# Tuning an antibody against a ribosomal protein acetyltransferase

The target is [ribosomal protein bS18]-alanine N-acetyltransferase from Actinomycetes.

Target sequence: MSVRLRPMRLADLDTVLELEEQLFAPDTWTRAMYRDELARTDTRNYLVAEEDDRVVGYAGLIAYADEAHVATIGVAAGRQGEGIGALLLDALLTEADRRSPVVLLEVRADNEVAQGLYRRRGFTEAGRRPRYYQPSGTDAVVMRRERR

Starting antibody Fv, with its heavy chain (HC) and light chain (LC) each numbered sequentially: VH: EVQLQESGPSLVKPSQTLSLTCSVTGDSSGIRNWSWIRKFPGNKLEYMGYIYFIGITYYHPSLKSRISITRDTSKNQHYLQLSSVTTEDTATYYCANFGLTYWGEGTLVTVSA VL: DIVLTQSPATLSVTPGDSVSLSCRASQSILDDLHWYQQKSHESPRLLIKYASTLESGIPSRFSGSGSGTDFTLSINSVETEDFGMYFCQQDFLLPVTFGGGTKLEIK

Co-folded model of the target and the binder:
């Protein structure tokens, strides 16, 4: 119940990297990359979802004047399906609407749950990258959302 | 299993632009971010930079004025350009994923008049 | 930049010997230190990630230890296919850097 969002800090990176390994291995982001992202406060907005002083999710937005990108969203495997991802996404979209006329993301073609969430937030399909996800051969769907 | 293969000219003249292609084949499951690394004569490795799947790049500060990393996701390829080369840019060039777990075979580029 | 200093530069051993290779960082990098093997005419191969985690498919005779600034790669009972170059690499802070390498050669 008491999940709250706050800015990601350097002290969160041990937990964030553990979640990266669970969720995105072998192409995980490294401490060096996160340290660099957190230093770029002019275009980056990184958040953690916290419950009882424990990080259970994280997300990041990269926003330029002409477009923004959802760079990453991750939720601890044992905490998925509880609306934490939606909470993180909504916070990123609030920031994206302040900064940019359009926001982009990529999602697996076979991830119907995530795509449904994105469509309910005003995302529409803008393109595909064929066989982007292997070994399944699943396309990457590029989705875009106009500022509200 | 993912396979990476560098291609491009093996000989480049000083002051010209070195241009390499990394072709990605096989099982690239979940790998969207790519790096370039080079190994000089004498076994010194230098991390040159990376490119995110959304096209955002990082470049080693010493190369920042001369390096460009780009991609074409429809071809499963990414590219390295290094301008104004000198003989000190002679090295074996590797492409790899972000985590440096999968490496290409490497290609020797010699910069010589 | 974070400098990684590997020692010794060359280590000559007989197959069956056990060896340790050192990597020292110029500042604390926590456990963000990874070890690679590179044989002649091959690309680097990841052996150990995060100082001590053995990469899938790597023989158990390889192990890593250390944190902060001092790291060790150990090979228990060196085999003939183990000869080659060994590099440490850090990704605690950009730019990513590598050590100068240790050559493991047959005596």
């Amino acid at each position: 119940m008491s999940v709250r969002l706050r800015p990601m800090r350097l002290a969160d990176l041990d937990t964030v990297l553990e979640l990266e390994e669970q969720l995105f291995a072998p192409d995980t982001w490294t401490r060096a990359m996160y340290r660099d992202e957190l230093a770029r406060t002019d275009t980056r907005n990184y958040l953690v979802a916290e419950e009882d002083d424990r990080v259970v999710g994280y997300a990041g937005l990269i926003a330029y004047a002409d477009e923004a990108h959802v760079a990453t969203i991750g939720v601890a495997a044992g905490r998925q399906g509880e609306g934490i991802g939606a909470l993180l996404l909504d916070a990123l979209l609030t920031e994206a609407d302040r900064r940019s006329p359009v926001v982009l993301l990529e999602v697996r073609a076979d991830n119907e749950v995530a795509q449904g969430l994105y469509r309910r937030r005003g995302f529409t399909e803008a393109g595909r990258r064929p066989r982007y996800y292997q070994p399944s051969g699943t396309d990457a769907v590029v989705m875009r959302r106009e500022r509200r | 299993e993912v396979q990476l293969q560098e291609s491009g000219p093996s000989l480049v003249k000083p002051s010209q632009t070195l241009s390499l292609t990394c072709s990605v084949t096989g099982d690239s499951s979940g790998i969207r971010n790519w790096s370039w690394i080079r190994k000089f004569p004498g076994n010194k490795l230098e991390y040159m930079g990376y490119i995110y799947f959304i096209g955002i790049t990082y470049y080693h500060p010493s190369l920042k004025s001369r390096i460009s990393i780009t991609r074409d996701t429809s071809k499963n390829q990414h590219y390295l350009q290094l301008s104004s080369v000198t003989t000190e840019d002679t090295a074996t060039y590797y492409c790899a994923n972000f985590g440096l777990t999968y490496w290409g075979e490497g290609t020797l580029v010699t910069v010589s008049a | 930049d974070i400098v990684l200093t590997q020692s010794p530069a060359t280590l000559s051993v007989t197959p069956g010997d056990s060896v340790s290779l050192s990597c020292r960082a110029s500042q604390s990098i926590l456990d963000d230190l990874h070890w690679y093997q590179q044989k002649s005419h091959e690309s680097p191969r990841l052996l150990i990630k995060y100082a001590s985690t053995l990469e899938s498919g790597i023989p158990s005779r390889f192990s890593g230890s250390g944190s902060g600034t001092d790291f060790t790669l150990s090979i228990n009972s060196v085999e003939t296919e183990d000869f080659g170059m060994y590099f440490c690499q850090q990704d605690f802070l950009l730019p990513v850097t590598f050590g100068g390498g240790t050559k493991l050669e047959i005596k």

Every structure and every change in binding described here is a computed prediction, not a measurement.

## Mutant 1: LC positions 32 and 92

LC aspartate 32 to glycine is paired with LC phenylalanine 92 to tryptophan. The aspartate forms a salt bridge with target Arg31, while the phenylalanine lies against target Arg31 and Arg35.

Predicted binding is far weaker than for the starting design, which stays in place. The mutant cannot be reliably positioned on the target. Losing the salt bridge is a plausible cause, but the bulkier ring could also contribute.

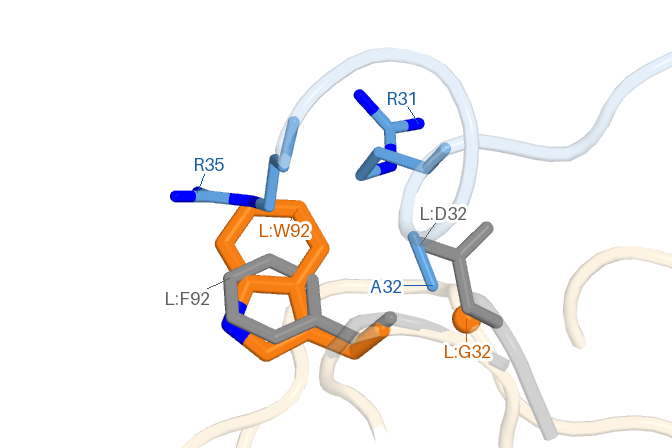
LC aspartate 32 to glycine and phenylalanine 92 to tryptophan, with old side chains in gray, new ones in orange, and target Arg31, Ala32 and Arg35 in blue. The close-ups each come from a single predicted structure, whose polar contacts are dashed; the discussion ignores those that don't recur across predictions.

## Mutant 2: HC position 54

HC isoleucine 54 to phenylalanine changes a CDR-H2 residue that touches target His69.

The mutation is expected to help, and this becomes the best design so far. The ring keeps target His69 and reaches Ile62 and Ala71, although HC Tyr52 gives up its contact with target Ile62. A broad aromatic side chain probably covers this strand surface more fully.

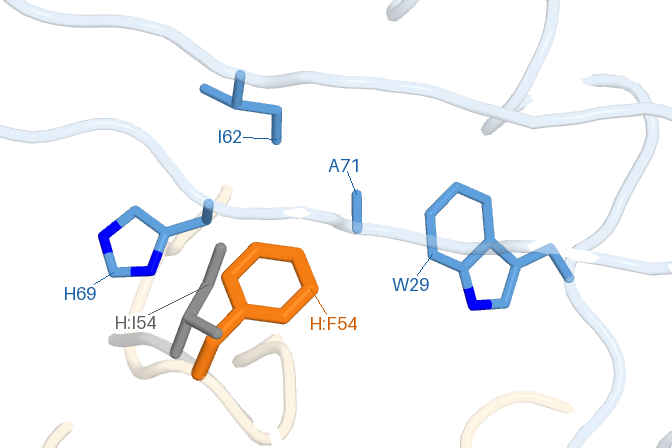
HC isoleucine 54 to phenylalanine, with target Trp29, Ile62, His69 and Ala71.

## Mutant 3: HC positions 33, 53 and 54, LC position 93

This mutant combines HC asparagine 33 to arginine, phenylalanine 53 to tryptophan and phenylalanine 54 to leucine with LC leucine 93 to threonine. In order, the old residues contact target Asp27, Glu106, the patch around His69, and Arg35.

By the model, it is much less likely to bind. HC Arg33 gains a salt bridge to target Asp27 but loses the asparagine's hydrogen bonds, HC Leu54 retains only target His69, and LC Thr93 makes little contact. Any of these losses could matter.

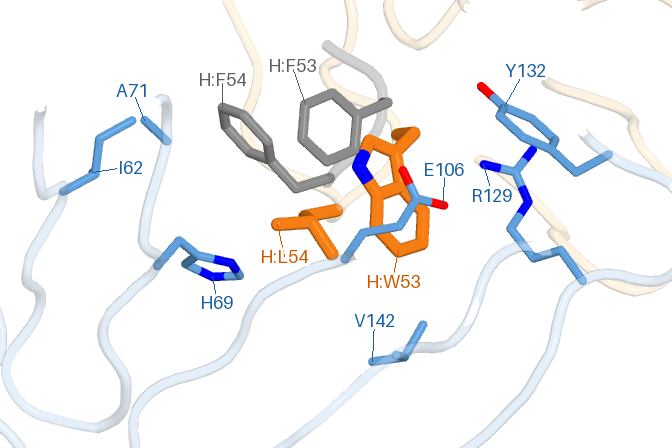
HC phenylalanine 54 to leucine and phenylalanine 53 to tryptophan, near target Ile62, His69, Ala71 and Glu106.

## Mutant 4: HC positions 32 and 98, LC positions 92 and 94

HC arginine 32 to glutamate and phenylalanine 98 to tyrosine alter residues touching target Asp27 and Tyr132, and Trp29 and Met33, respectively. LC phenylalanine 92 to tyrosine and leucine 94 to proline alter two that lie along the target helix spanning Arg31 to Asp36.

The set is expected to hurt badly, and no dependable structure of the complex emerges. A glutamate near target Asp27 may be repelled, and proline may distort CDR-L3, but neither is tested alone.

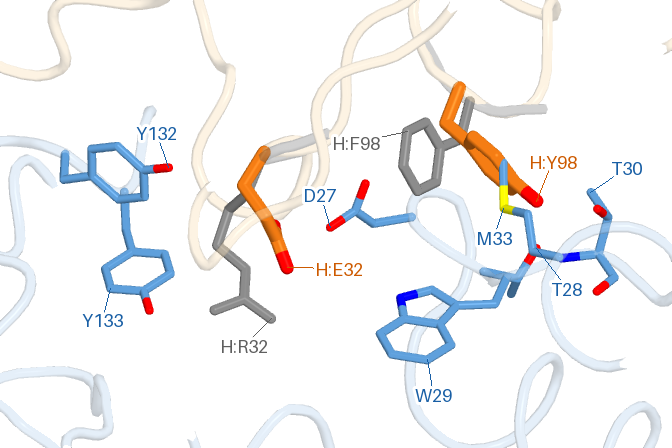
HC arginine 32 to glutamate and phenylalanine 98 to tyrosine, overlaid on the earlier design's pose, with target Asp27, Trp29, Met33 and Tyr132.

## Mutant 5: HC position 28

HC serine 28 to glutamine lengthens a CDR-H1 residue that only grazes target Tyr132 and Gln134.

Predicted binding is essentially unchanged, so serine stays. The glutamine forms a backbone-to-backbone hydrogen bond with target Gln134, a bond that makes no direct use of the longer side chain.

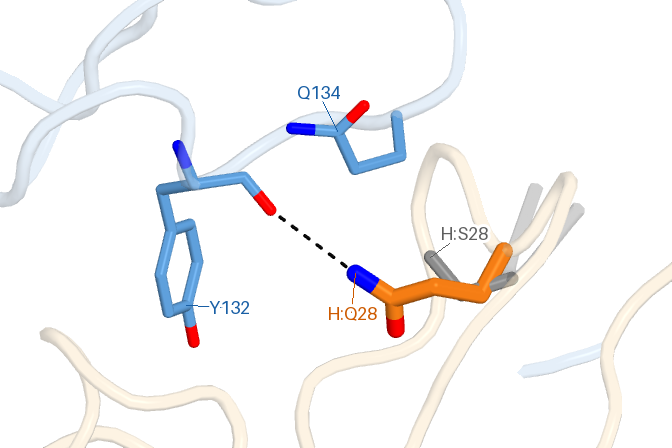
HC serine 28 to glutamine, beside target Tyr132 and Gln134.

## Mutant 6: HC positions 27, 29, 31 and 53

The HC mutations are aspartate 27 to methionine, serine 29 to isoleucine, isoleucine 31 to arginine and phenylalanine 53 to tryptophan. The original residues meet target Pro135, Gln134, the Pro26–Asp27 pair and Glu106, respectively.

Predicted binding is much weaker. The three new CDR-H1 residues make fleeting contact at most, and neighboring HC Arg32 and Asn33 lose their backbone hydrogen bonds to target Asp27. The whole loop seems to be unsettled.

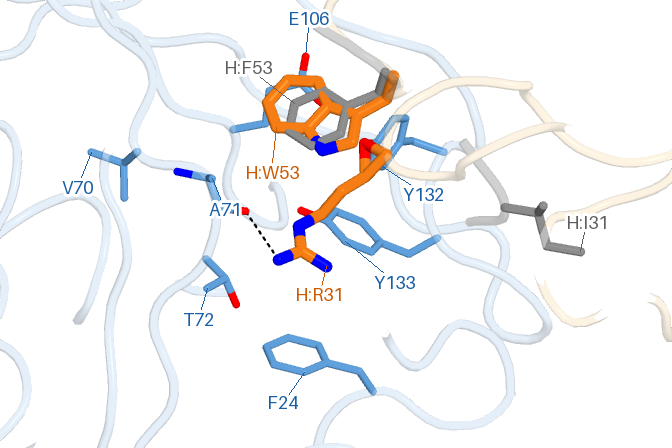
HC isoleucine 31 to arginine and phenylalanine 53 to tryptophan, with the old binder overlaid on the new pose, near target Glu106, Tyr132 and Tyr133.

## Mutant 7: HC positions 27, 33 and 52, LC position 94

HC aspartate 27 to asparagine, asparagine 33 to arginine and tyrosine 52 to phenylalanine join LC leucine 94 to methionine. On the target, the aspartate touches Pro135, the asparagine bonds to Asp27, the tyrosine touches Trp29 and bonds to Glu37, and the leucine meets Ala32 and Asp36.

The model makes this mutant far less likely to bind. Without its hydroxyl, HC position 52 loses the bond to target Glu37. As in mutant 3, HC Arg33 pairs with target Asp27 while HC Ile31 leaves target Pro26. Both the missing hydroxyl and the bulky arginine are suspects.

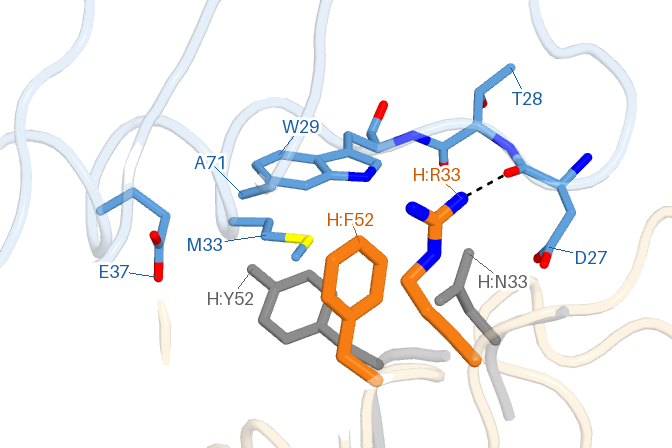
HC asparagine 33 to arginine and tyrosine 52 to phenylalanine, with target Asp27, Trp29, Met33 and Glu37.

## Mutant 8: LC position 91

LC aspartate 91 to alanine trims a CDR-L3 residue that rests on target Thr30 and shares a backbone hydrogen bond with target Ala32.

The predicted effect is neutral, and the mutation is not kept. Both contacts survive, suggesting that they do not need the carboxylate. New interactions elsewhere, including a salt bridge from HC Arg32 to target Glu106, bring no evident benefit.

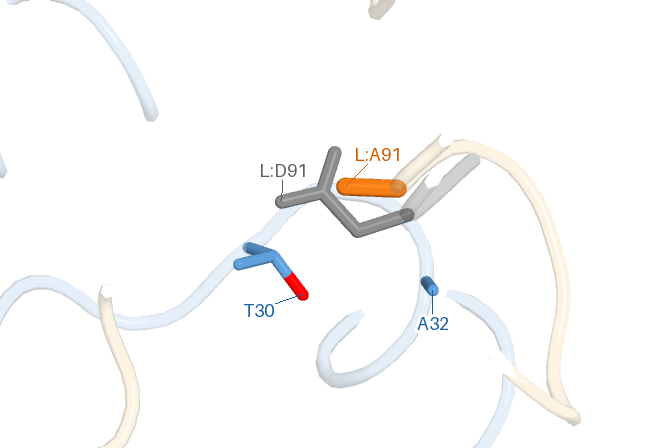
LC aspartate 91 to alanine, beside target Thr30 and Ala32.

## Mutant 9: HC position 56

HC isoleucine 56 to phenylalanine enlarges a CDR-H2 side chain that sits against target Ile62 and Tyr64.

This is expected to hurt. The ring keeps both partners and adds target His69, so the contacts alone do not explain the result. Crowding beside HC Phe54 is one possibility.

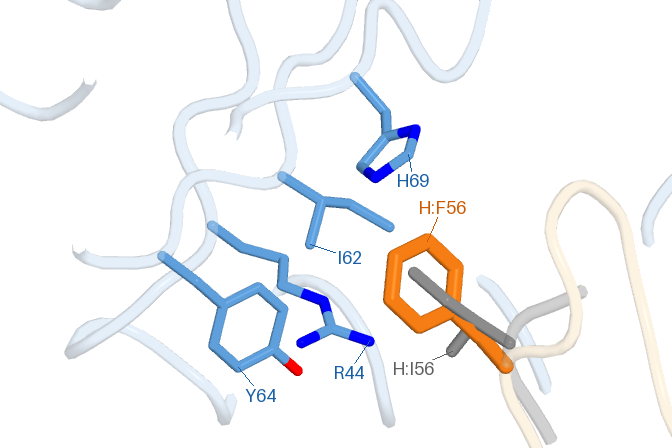
HC isoleucine 56 to phenylalanine, with target Arg44, Ile62, Tyr64 and His69.

## Mutant 10: HC position 99, LC position 91

HC glycine 99 to asparagine comes with LC aspartate 91 to alanine. The glycine, in CDR-H3, has no lasting contact, while the aspartate meets target Thr30 and Ala32.

Predicted binding is stronger, and both mutations enter the best design so far. HC Asn99 hydrogen-bonds to the backbones of target Pro26 and Thr28, and to that threonine's side chain. Since the alanine alone is neutral, the gain probably comes from the new amide engaging this target loop.

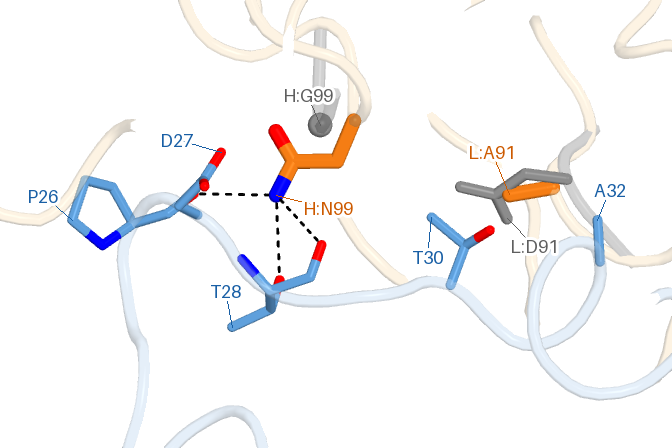
LC aspartate 91 to alanine and HC glycine 99 to asparagine, with target Pro26, Thr28, Thr30 and Ala32.

## Mutant 11: HC position 32, LC position 92

HC arginine 32 to tyrosine accompanies LC phenylalanine 92 to tyrosine. The arginine now has a salt bridge to target Glu106 and also contacts Asp27, Tyr132 and Tyr133. The phenylalanine lies against target Arg31 and Arg35.

This mutant is less likely to bind, by the model. Most contacts persist, but the salt bridge disappears and HC Tyr52 fits less closely against target Glu37. The lost charge pair may account for the decline.

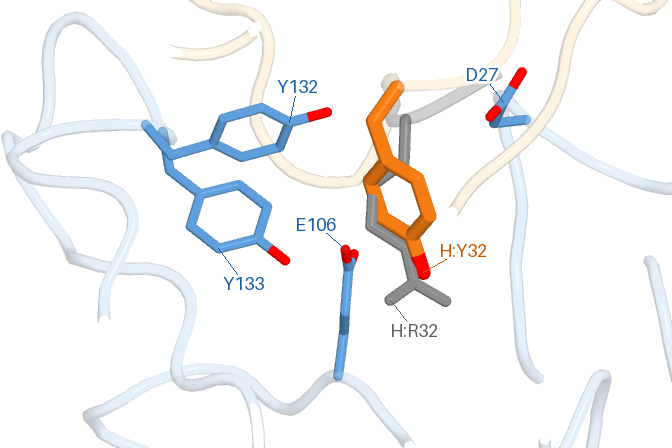
HC arginine 32 to tyrosine, with target Asp27, Glu106, Tyr132 and Tyr133.

## Mutant 12: LC position 92

LC phenylalanine 92 to tyrosine now appears alone, at the same site against target Arg31 and Arg35.

Predicted binding holds level, and phenylalanine stays. Added hydrogen bonds to target Ala32 and Arg35 apparently yield no net gain. This points to the HC mutation as the likelier problem in mutant 11.

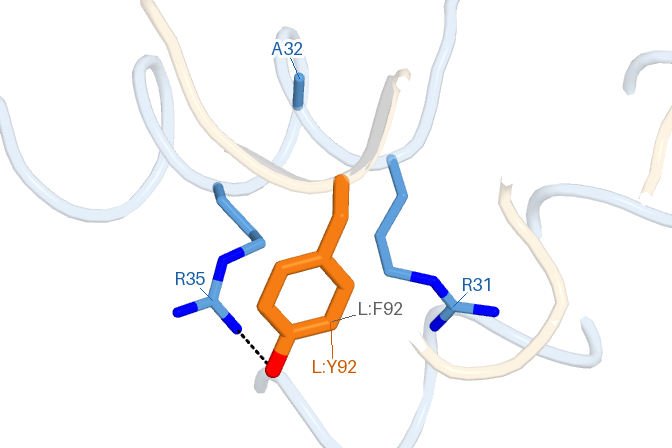
LC phenylalanine 92 to tyrosine, beside target Arg31, Ala32 and Arg35.

## Mutant 13: HC positions 28 and 53, LC positions 91 and 93

HC serine 28 to alanine and phenylalanine 53 to tryptophan change residues contacting target Gln134 and Glu106, respectively. LC alanine 91 to isoleucine changes a partner of target Thr30 and Ala32, and LC leucine 93 to threonine changes a marginal contact.

The combination is expected to make little difference and is set aside. HC Trp53 adds target Leu105, but CDR-H1 loses its backbone bonds to target Gln134, and HC Arg32 trades target Glu106 for Glu20. Gains and losses may cancel.

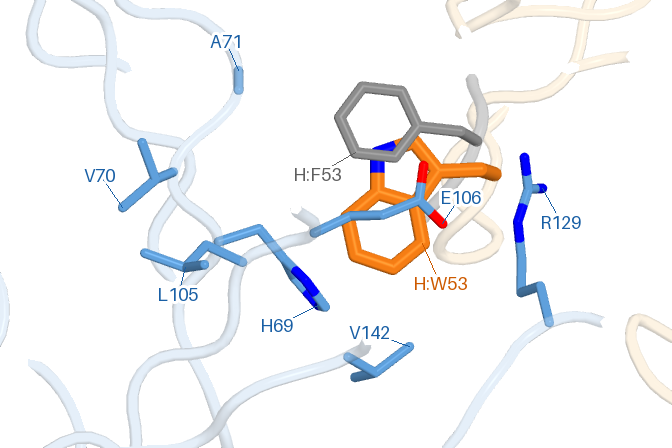
HC phenylalanine 53 to tryptophan, near target Ala71, Leu105, Glu106 and Arg129.

## Mutant 14: HC positions 28, 32, 53 and 98

Here the HC takes serine 28 to threonine, arginine 32 to tyrosine, phenylalanine 53 to histidine and phenylalanine 98 to alanine. The serine bonds to target Gln134, HC Arg32 and Phe53 both meet target Glu106, and HC Phe98 lies on target Trp29 and Met33.

By the model, this mutant is more likely to bind, and all four mutations carry forward. HC Thr28 hydrogen-bonds to the backbones of target Tyr132 and Gln134. HC Tyr32 rests on target Asp27, while HC His53 and Ala98 only skim the surface.

Elsewhere, HC Ser29, Ile31 and Phe54 gain target Arg108, Tyr133 and Trp29, respectively. Smaller side chains may let the loops resettle, offsetting the salt bridge loss that seems costly in mutant 11. No single mutation can take the credit.

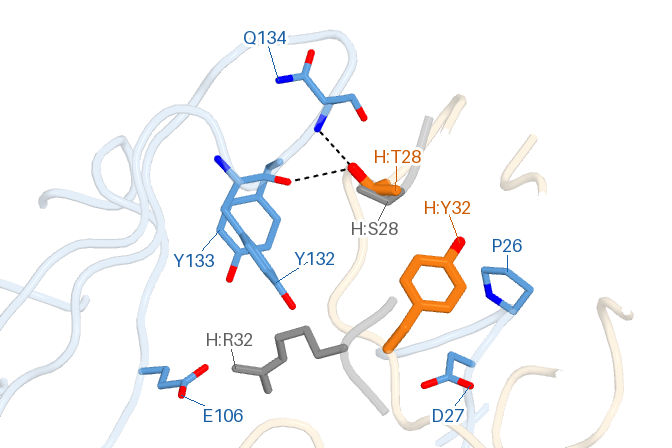
HC arginine 32 to tyrosine and serine 28 to threonine, with target Asp27, Glu106, Tyr132 and Gln134.

## Mutant 15: HC positions 32 and 99

HC tyrosine 32 to arginine and asparagine 99 to glycine restore two starting residues. The tyrosine touches target Asp27, and the asparagine bonds to target Pro26 and Thr28.

Predicted binding weakens, so neither is kept. The glycine loses those hydrogen bonds, and the arginine contacts target Asp27 and Tyr132 without recovering its salt bridge. This fits a useful role for HC Asn99, though contacts with target Arg108 and Tyr133 also vanish.

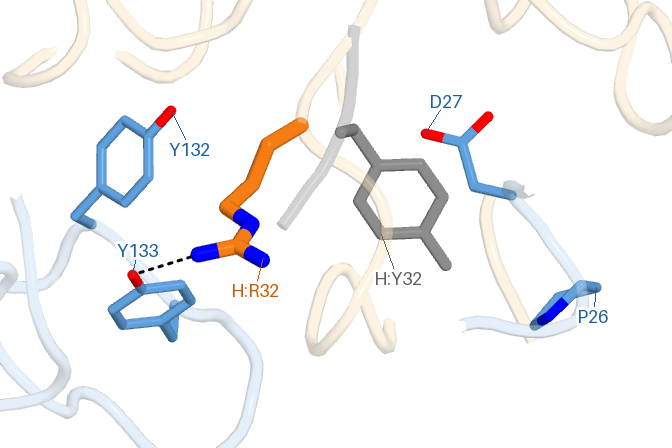
HC tyrosine 32 to arginine, with target Pro26, Asp27, Tyr132 and Tyr133.

## Mutant 16: HC position 27

HC aspartate 27 to asparagine removes the charge from a residue that now just brushes target Gln134 and Pro135.

Predicted binding is about the same, and aspartate stays. The asparagine settles against target Pro135, but charge seems to matter little at this edge.

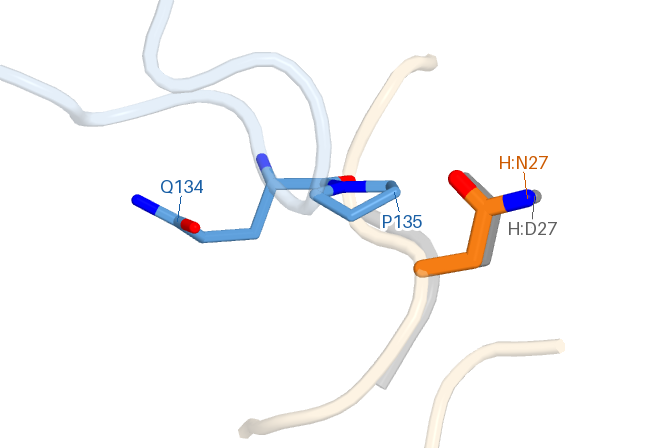
HC aspartate 27 to asparagine, beside target Gln134 and Pro135.

## The final design and what the target wants

The best design overall is mutant 14, with far stronger predicted binding than the start. It carries HC Thr28, Tyr32, His53, Phe54, Ala98 and Asn99, plus LC Ala91, and its interface is modelled with confidence.

Final sequence: VH: EVQLQESGPSLVKPSQTLSLTCSVTGDTSGIYNWSWIRKFPGNKLEYMGYIYHFGITYYHPSLKSRISITRDTSKNQHYLQLSSVTTEDTATYYCANANLTYWGEGTLVTVSA VL: DIVLTQSPATLSVTPGDSVSLSCRASQSILDDLHWYQQKSHESPRLLIKYASTLESGIPSRFSGSGSGTDFTLSINSVETEDFGMYFCQQAFLLPVTFGGGTKLEIK

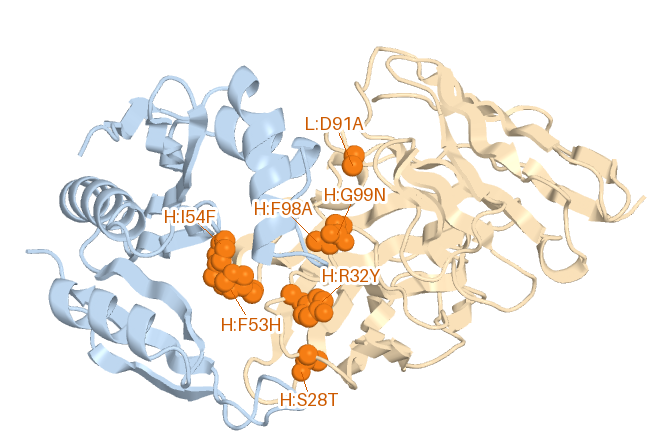
The final complex, with the target in pale blue, the binder in pale orange and side chains that differ from the start as orange spheres.

Along the target's loops, the predictions favor compact hydrogen-bonding residues: HC Asn33 and Asn99 facing target Pro26 to Thr28, and HC Thr28 and Ser29 facing target Tyr132 to Gln134. On the strand surface around target Ile62 and His69, they favor an aromatic ring at HC position 54 but isoleucine over phenylalanine at HC position 56. The clearest evidence for gains belongs to HC Phe54 and Asn99.

Along the target helix, the favored design keeps HC Tyr52 bonded to target Glu37, acidic LC Asp32 paired with target Arg31, and LC Leu94 against target Ala32 and Asp36. Phenylalanine or tyrosine suits LC position 92, and LC position 91 tolerates varied side chains.

The predictions argue against removing those polar anchors, loading CDR-H1 with several bulky replacements, or placing arginine at HC position 33 or glutamate at HC position 32, although each warning comes from combined mutations. They also suggest judging a side chain together with its neighbors, since extra contacts alone do not reliably strengthen predicted binding.